The target was a putative MarR family transcriptional regulator from Bacillota.

Target sequence: MDQRFHKLLTRTANAHFKRSTSQFAELGLSSGQPKVLERLVNLEGCMQKELAEACEVEPATITSILPSMEKKGLIKREPIIQESGTRSLSVRLTEKGKEKEREVANVFNQVESLSFKGFSQEEKETFLNLLERVYQNIK

Starting minibinder sequence: SKMTKTEAMAIAKELKVRIKKNIDLDKVEKAINRLLEMFDEKLIVDDDNKDLTDSSVLDYLYFLNILLEKAREKQ

Folding the sequences together gives this model.
Amino acid sequence: MDQRFHKLLTRTANAHFKRSTSQFAELGLSSGQPKVLERLVNLEGCMQKELAEACEVEPATITSILPSMEKKGLIKREPIIQESGTRSLSVRLTEKGKEKEREVANVFNQVESLSFKGFSQEEKETFLNLLERVYQNIK
Amino acid sequence: SKMTKTEAMAIAKELKVRIKKNIDLDKVEKAINRLLEMFDEKLIVDDDNKDLTDSSVLDYLYFLNILLEKAREKQ
Repeated sequence: MDQRFHKLLTRTANAHFKRSTSQFAELGLSSGQPKVLERLVNLEGCMQKELAEACEVEPATITSILPSMEKKGLIKREPIIQESGTRSLSVRLTEKGKEKEREVANVFNQVESLSFKGFSQEEKETFLNLLERVYQNIK
Repeated sequence: SKMTKTEAMAIAKELKVRIKKNIDLDKVEKAINRLLEMFDEKLIVDDDNKDLTDSSVLDYLYFLNILLEKAREKQ
């Protein structure tokens, strides 16, 4: 098996994605919505631009995802005026959105437990710290 | 003074082009604000001259404001 980083990273990401996506679909969530819920729990009241940055997606992606989440009752968007005078939308989770985020978190926890099965706590911390260093070098 | 959804979207799409080309961003900002004010006053109607039932025009205008802000950050 080729041990080069790019090949393992891609295979691991694809396996993680496949495992989690089927579970999110059972929760009634479409592509991108679980990440928005996960990020928004710690950014309530942020603007759509800030949420796009936190989700690491383009503005077009976030502005296409949020209206459907609002129709599902998961978020509420409210007009605000920025210090610059520009009209924007702030985003908050509803109570239904908070409940759905907890279900999303449980899916992520289950996949994380499976991912690190057989790791010691020290092995997991070392792996995550090293992966973070790689991210910081290439962002 | 009323405008149809089709007319509003045509204007909004032209404003996107100007933002992408970094052309006349102050005029673009004023045009976005005018469309937002018209939306708030229910002056943007569906193509049958009835009240709009969806938020697609509003959502697109807020998307344009994100793009405008990003374009100004590059100046």

All structures and binding outcomes described here were predicted by computer, and none was measured.

## Step 1: Positions 37 and 62

Binder Glu37 was changed to Trp, and Tyr62 to Leu. Glu37 had only grazed target Arg87, whereas Tyr62 had hydrogen-bonded to it and lain against the target strand at Arg87, Ser88 and Leu89. Once both substitutions were introduced, predicted binding became far weaker. No reliable complex emerged, and the starting design remained the parent. Losing the tyrosine's contacts was a plausible cause, although the bulky tryptophan may also have interfered.

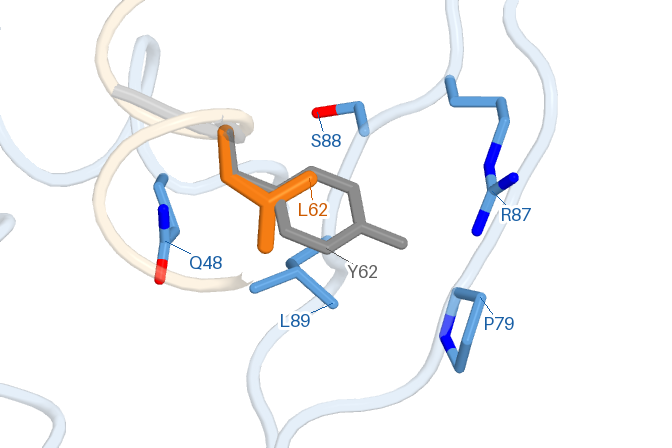
Tyr62 to Leu, overlaid on the parent's pose, with the old side chain gray, the new one orange and target residues, including Arg87, Ser88 and Leu89, blue. Dashes in these pictures mark polar contacts in a single prediction; the discussion ignores those that don't recur across predictions.

## Step 2: Position 70

Binder Lys70, which rested on target Pro59, was changed to Arg. The substitution was expected to leave binding about as it was. Arginine kept that contact and formed a salt bridge with target Glu58, while binder Leu67 also reached Pro59. An exposed ion pair often barely repays the cost of shedding water, which may explain the result. Lys70 was retained.

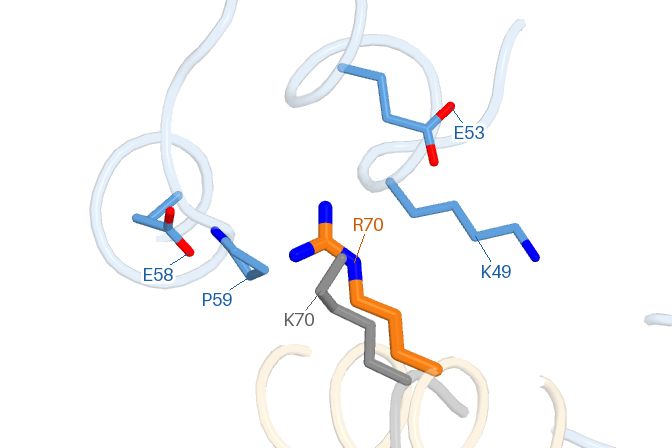
Lys70 to Arg beside target Glu58 and Pro59.

## Step 3: Position 67

Binder Leu67, which had no consistent target contact, was changed to Ser. In silico, this lowered affinity for the target. The variant could not be placed with confidence, and leucine stayed. The contacts offered no explanation, but a small polar residue may have supported the binder's third helix less well.

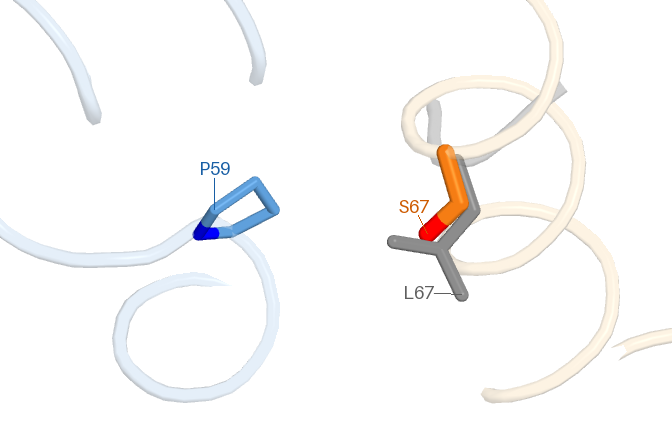
Leu67 to Ser near target Pro59.

## Step 4: Position 63

Binder Phe63, which lay against target Pro59, Ala60 and Thr63, was changed to Tyr. With this substitution, the design became a tighter binder in the model. Tyrosine touched the same residues, and binder Leu67 now met Pro59. No new hydrogen bond appeared, so the benefit may have come from better seating against the target helix. This variant became the parent.

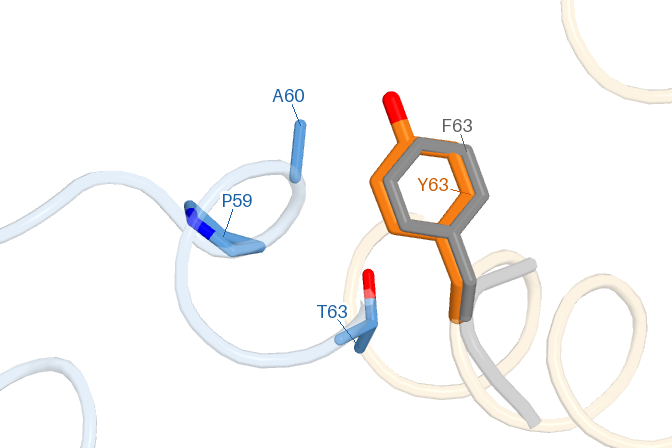
Phe63 to Tyr with target Pro59, Ala60 and Thr63.

## Step 5: Position 63

Binder Tyr63, covering that same helical patch, was next changed to Ala. This was expected to weaken binding greatly. No dependable binding mode was found, probably because a methyl group could not fill the space that either aromatic ring had occupied. Tyr63 was kept.

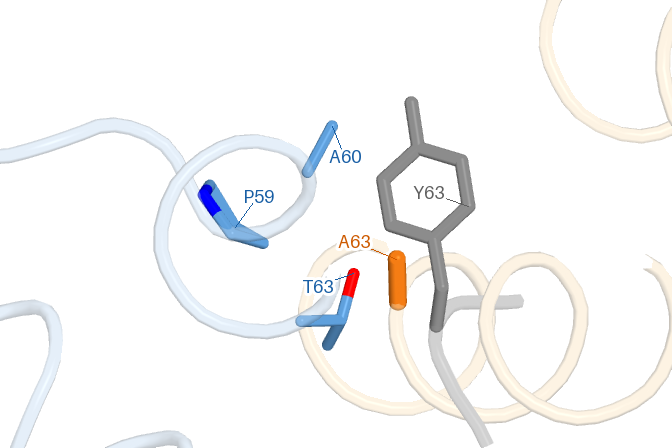
Tyr63 to Ala with target Pro59, Ala60 and Thr63.

## Step 6: Positions 65 and 69

Binder Asn65 was changed to Ser, and Glu69 to Asn. Asn65 had touched target Thr86 and hydrogen-bonded to the backbone of Arg87; Glu69 had leaned on target Lys49 and hydrogen-bonded to Gln82. In silico, the pair lowered affinity sharply. The bound arrangement was uncertain, and the parent stood. Both shorter side chains may have fallen short of their partners, but their effects could not be separated.

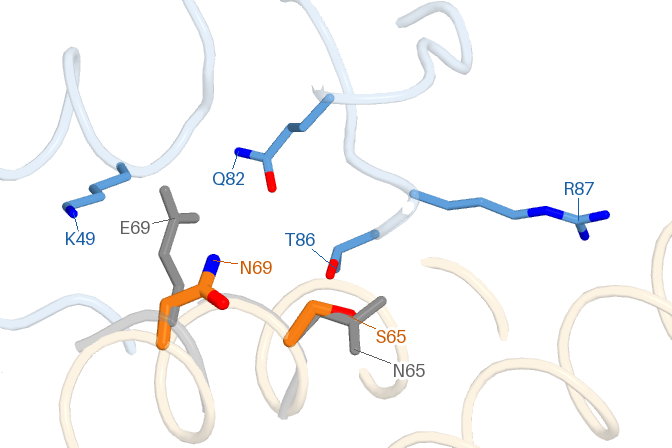
Asn65 to Ser and Glu69 to Asn with target Lys49, Gln82, Thr86 and Arg87.

## Step 7: Position 36

Leu36, which contacted target Arg87 from the binder's second helix, was changed to Phe. Once it was introduced, predicted binding became far tighter. Phenylalanine also lay against Arg87, although binder Tyr62 lost its hydrogen bond to that residue. An aromatic face suits arginine's flat, positively charged end, so a cation–π interaction may have outweighed the loss. The variant, carrying Phe36 and Tyr63, became the parent.

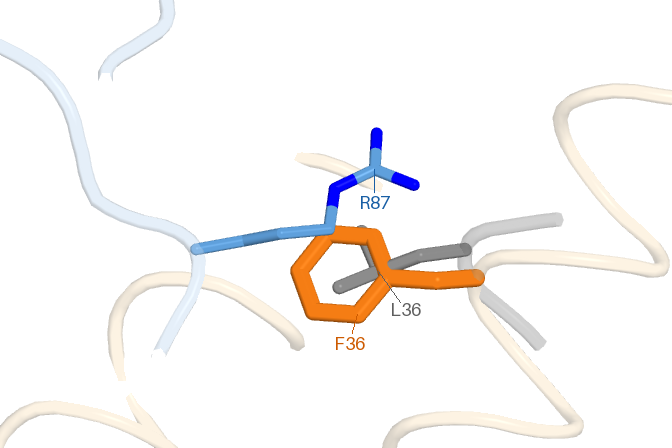
Leu36 to Phe beside target Arg87.

## Step 8: Position 69

Binder Glu69, which touched target Lys49 and hydrogen-bonded to Gln82, was changed to Val. The substitution was expected to leave binding essentially unchanged. Valine lost the hydrogen bond but still met Lys49, and binder Asp59 gained a contact with target Pro67. Packing against the lysine thus appeared more important here than negative charge. The parent kept Glu69.

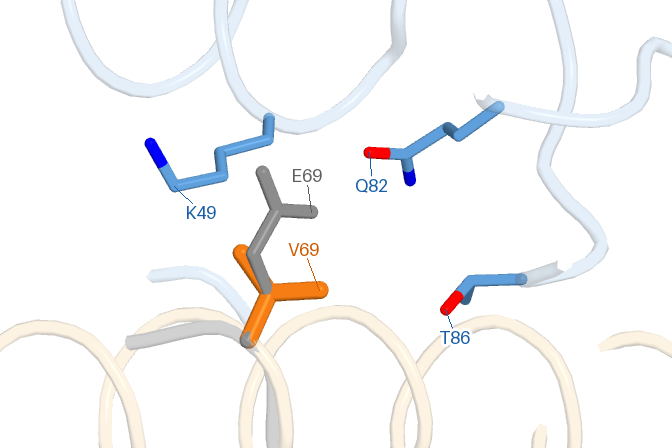
Glu69 to Val with target Lys49, Gln82 and Thr86.

## Step 9: Position 65

Binder Asn65, the partner of target Thr86 and the Arg87 backbone, was changed to Trp. In silico, affinity fell steeply. No convincing complex was obtained, and the substitution was dropped. A backbone hydrogen bond requires a close, well-aligned approach, which the large indole ring probably prevented.

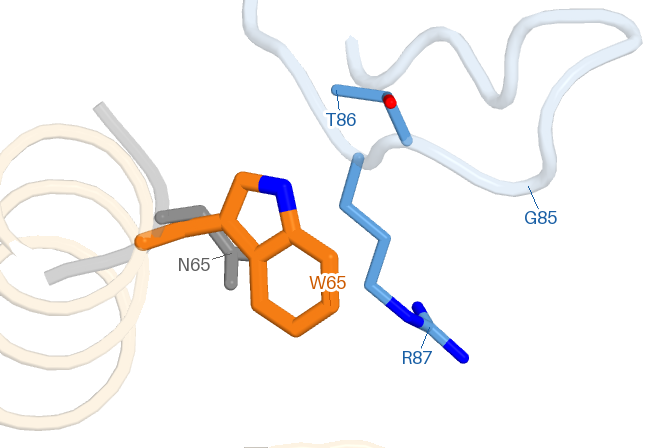
Asn65 to Trp with target Gly85, Thr86 and Arg87.

## Step 10: Position 65

The same binder residue, Asn65, with its hold on the target strand, was then changed to Tyr. With tyrosine in place, the design became a far weaker binder in the model. Its placement was again unresolved, suggesting that a hydroxyl at the end of a ring could not stand in for a compact amide. Asn65 remained.

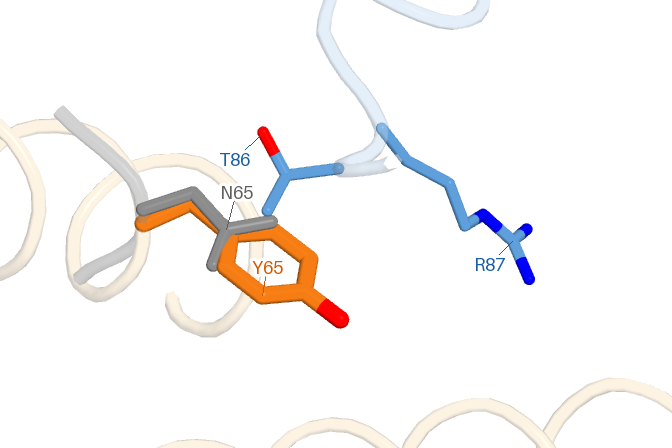
Asn65 to Tyr with target Thr86 and Arg87.

## Step 11: Position 36

Binder Phe36, which lay against target Arg87, was changed to Val. This was expected to weaken binding severely. Valine still touched Arg87, which gained a hydrogen bond from binder Asn33 and a salt bridge from binder Glu37. However, binder Asp40 lost its salt bridge to Arg87, and binder Leu67 left target Pro59. The new polar contacts apparently could not replace the ring and the arrangement it supported, so Phe36 stayed.

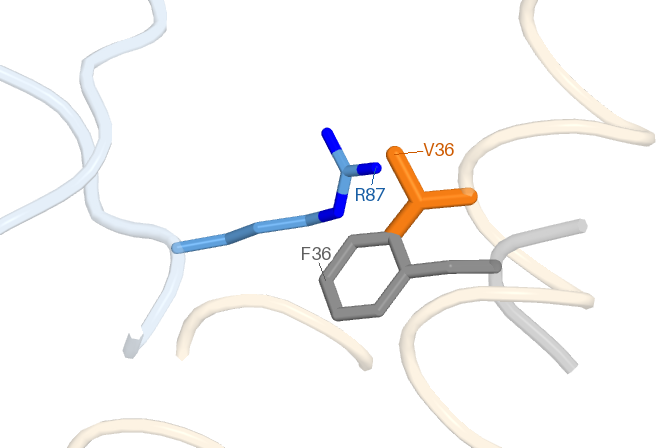
Phe36 to Val beside target Arg87.

## Step 12: Position 69

Binder Glu69, in contact with target Lys49 and Gln82, was changed to Gly. In silico, the substitution lowered affinity. Glycine made no lasting target contact and was not adopted. Because valine had given up the Gln82 hydrogen bond at no evident cost, the likelier causes were lost packing on Lys49 and a more flexible helix.

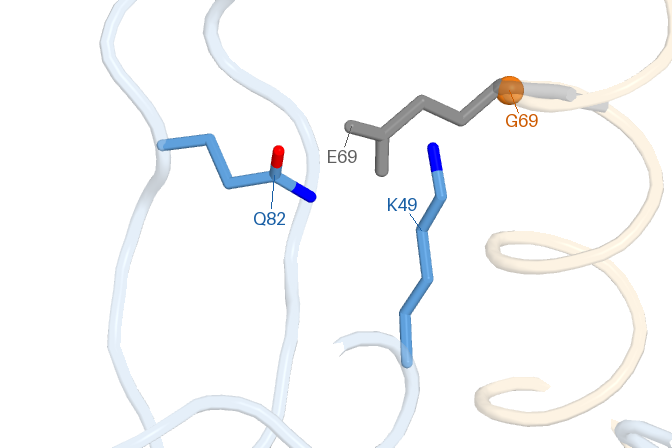
Glu69 to Gly with target Lys49 and Gln82.

## Step 13: Positions 36 and 67

Binder Phe36 was changed to Gln, and Leu67 to Phe. They had rested on target Arg87 and Pro59, respectively. Once both were introduced, modelled binding became much weaker. No trustworthy pose resulted, and the parent was kept. Removing the ring at 36 or crowding the helix at 67 could each have contributed.

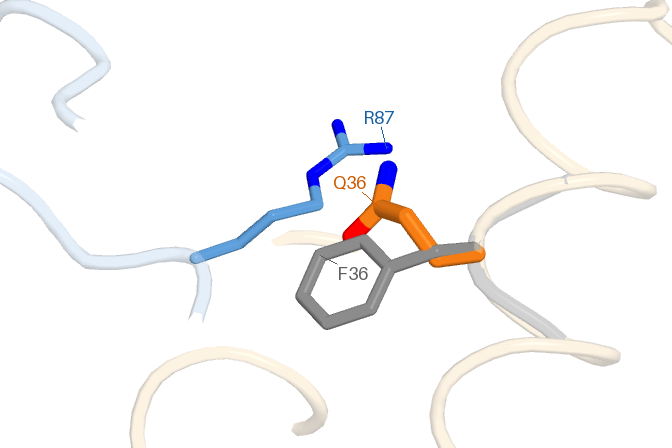
Phe36 to Gln, overlaid on the parent's pose, beside target Arg87.

## Step 14: Position 59

Binder Asp59, which formed a salt bridge with target Arg77, was changed to Phe. The substitution was expected to weaken binding greatly. The ring settled against target Arg77 and Leu89, but this packing seemingly could not replace the charge pair. An aromatic neighbor therefore did not suit every target arginine, and Asp59 was retained.

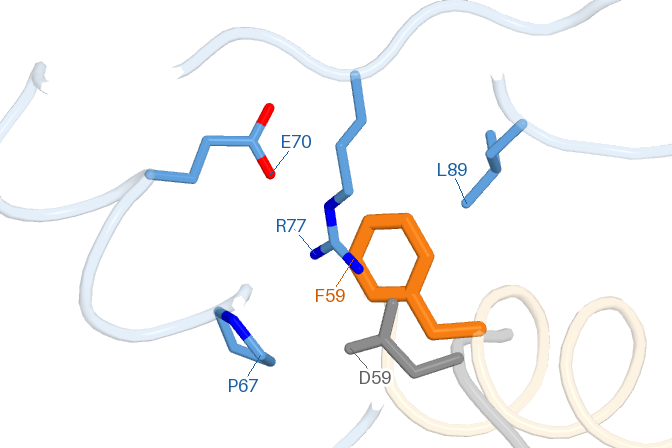
Asp59 to Phe with target Pro67, Glu70, Arg77 and Leu89.

## Step 15: Positions 36 and 69

Binder Phe36, next to target Arg87, was changed to Arg, and binder Glu69, next to target Lys49 and Gln82, to Asp. In silico, the pair lowered affinity drastically. The complex was poorly defined, and neither substitution was kept. Repulsion between the arginines and aspartate's shorter reach were both possible causes.

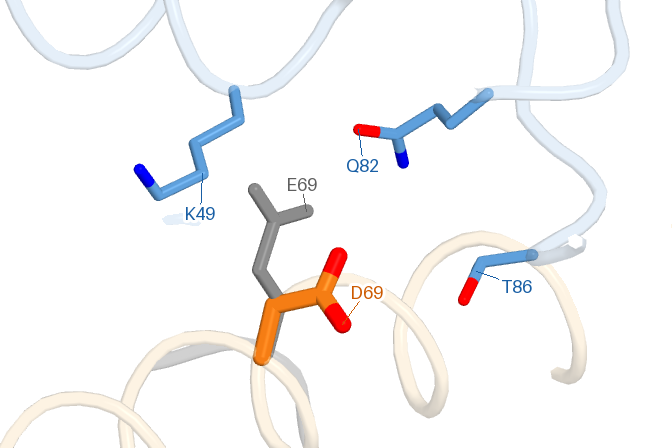
Glu69 to Asp, overlaid on the parent's pose, with target Lys49, Gln82 and Thr86.

## Step 16: Position 69

Binder Glu69, lying along target Lys49 and hydrogen-bonded to Gln82, was changed to Lys. Once the charge was reversed, predicted binding became far weaker. The new lysine still touched Lys49 but lacked the hydrogen bond. Since neutral valine had been tolerated, repulsion between the two lysines was the likely reason. Glu69 stayed.

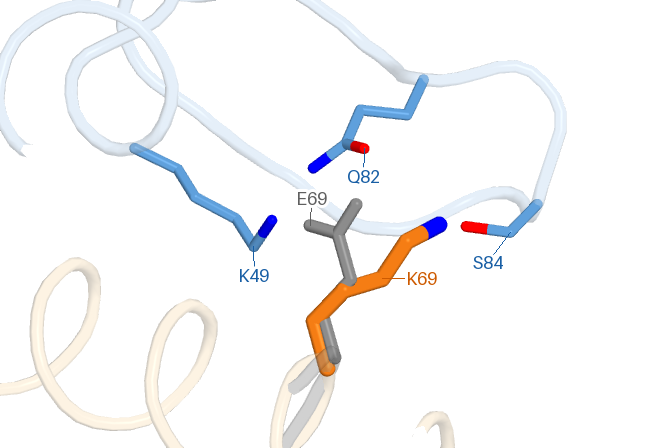
Glu69 to Lys with target Lys49, Gln82 and Ser84.

## Step 17: Positions 40 and 41

Binder Asp40 was changed to Glu, and Glu41 to Asp. Asp40 had formed a salt bridge with target Arg87, while Glu41 had no regular partner on the target. The exchange was expected to improve binding. Glu40 preserved the bridge, and Asp41 likewise made no sustained contact. Glutamate's extra methylene may have eased the approach to Arg87, although neither substitution was tested alone. Both were carried forward.

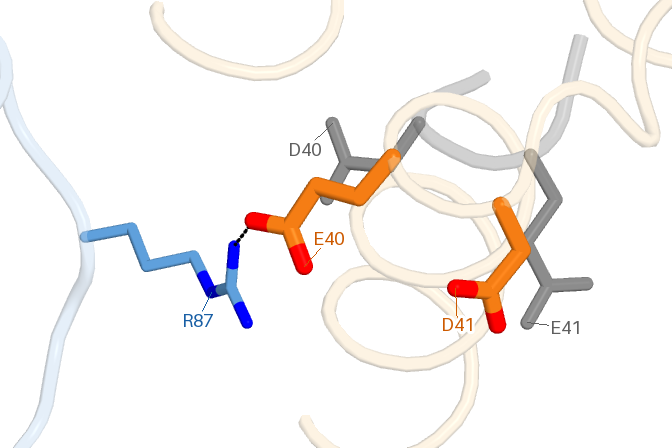
Asp40 to Glu and Glu41 to Asp near target Arg87.

## The resulting design

The best design combined Leu36 to Phe, Asp40 to Glu, Glu41 to Asp and Phe63 to Tyr. It had a confidently modelled interface and was predicted to bind far better than the starting design.

Final sequence: SKMTKTEAMAIAKELKVRIKKNIDLDKVEKAINRLFEMFEDKLIVDDDNKDLTDSSVLDYLYYLNILLEKAREKQ

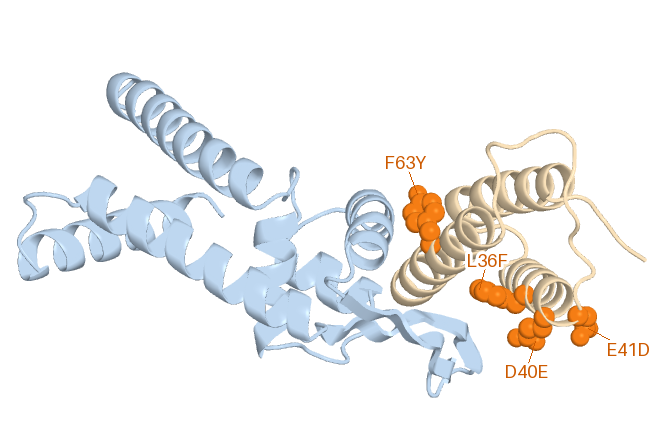
The final complex, with the target pale blue, the binder pale orange and side chains that differ from the start as orange spheres.

The predictions favored a binder that surrounded target Arg87 and its strand. The binder's second helix supplied an aromatic ring at 36 and an acid at 40, best as Glu40 paired with Asp41. Its third helix laid Tyr62 along the strand and offered the compact amide of Asn65 to the backbone. Against the target helix around Pro59, the preferred binder residues were an aromatic at 63, tyrosine over phenylalanine, and leucine at 67, alongside the untested Ile66 and either lysine or arginine at 70.

The target's other positive charges also shaped the predicted preferences. Binder Asp59 paired with target Arg77, and binder Glu73, never varied, with target Lys49, while binder position 69 could meet that lysine with either glutamate or valine. The binder substitutions to avoid, by these predictions, were small side chains at 36 or 63, bulky rings at 65, a ring in place of the acid at 59, serine at 67, and glycine or a positive charge at 69.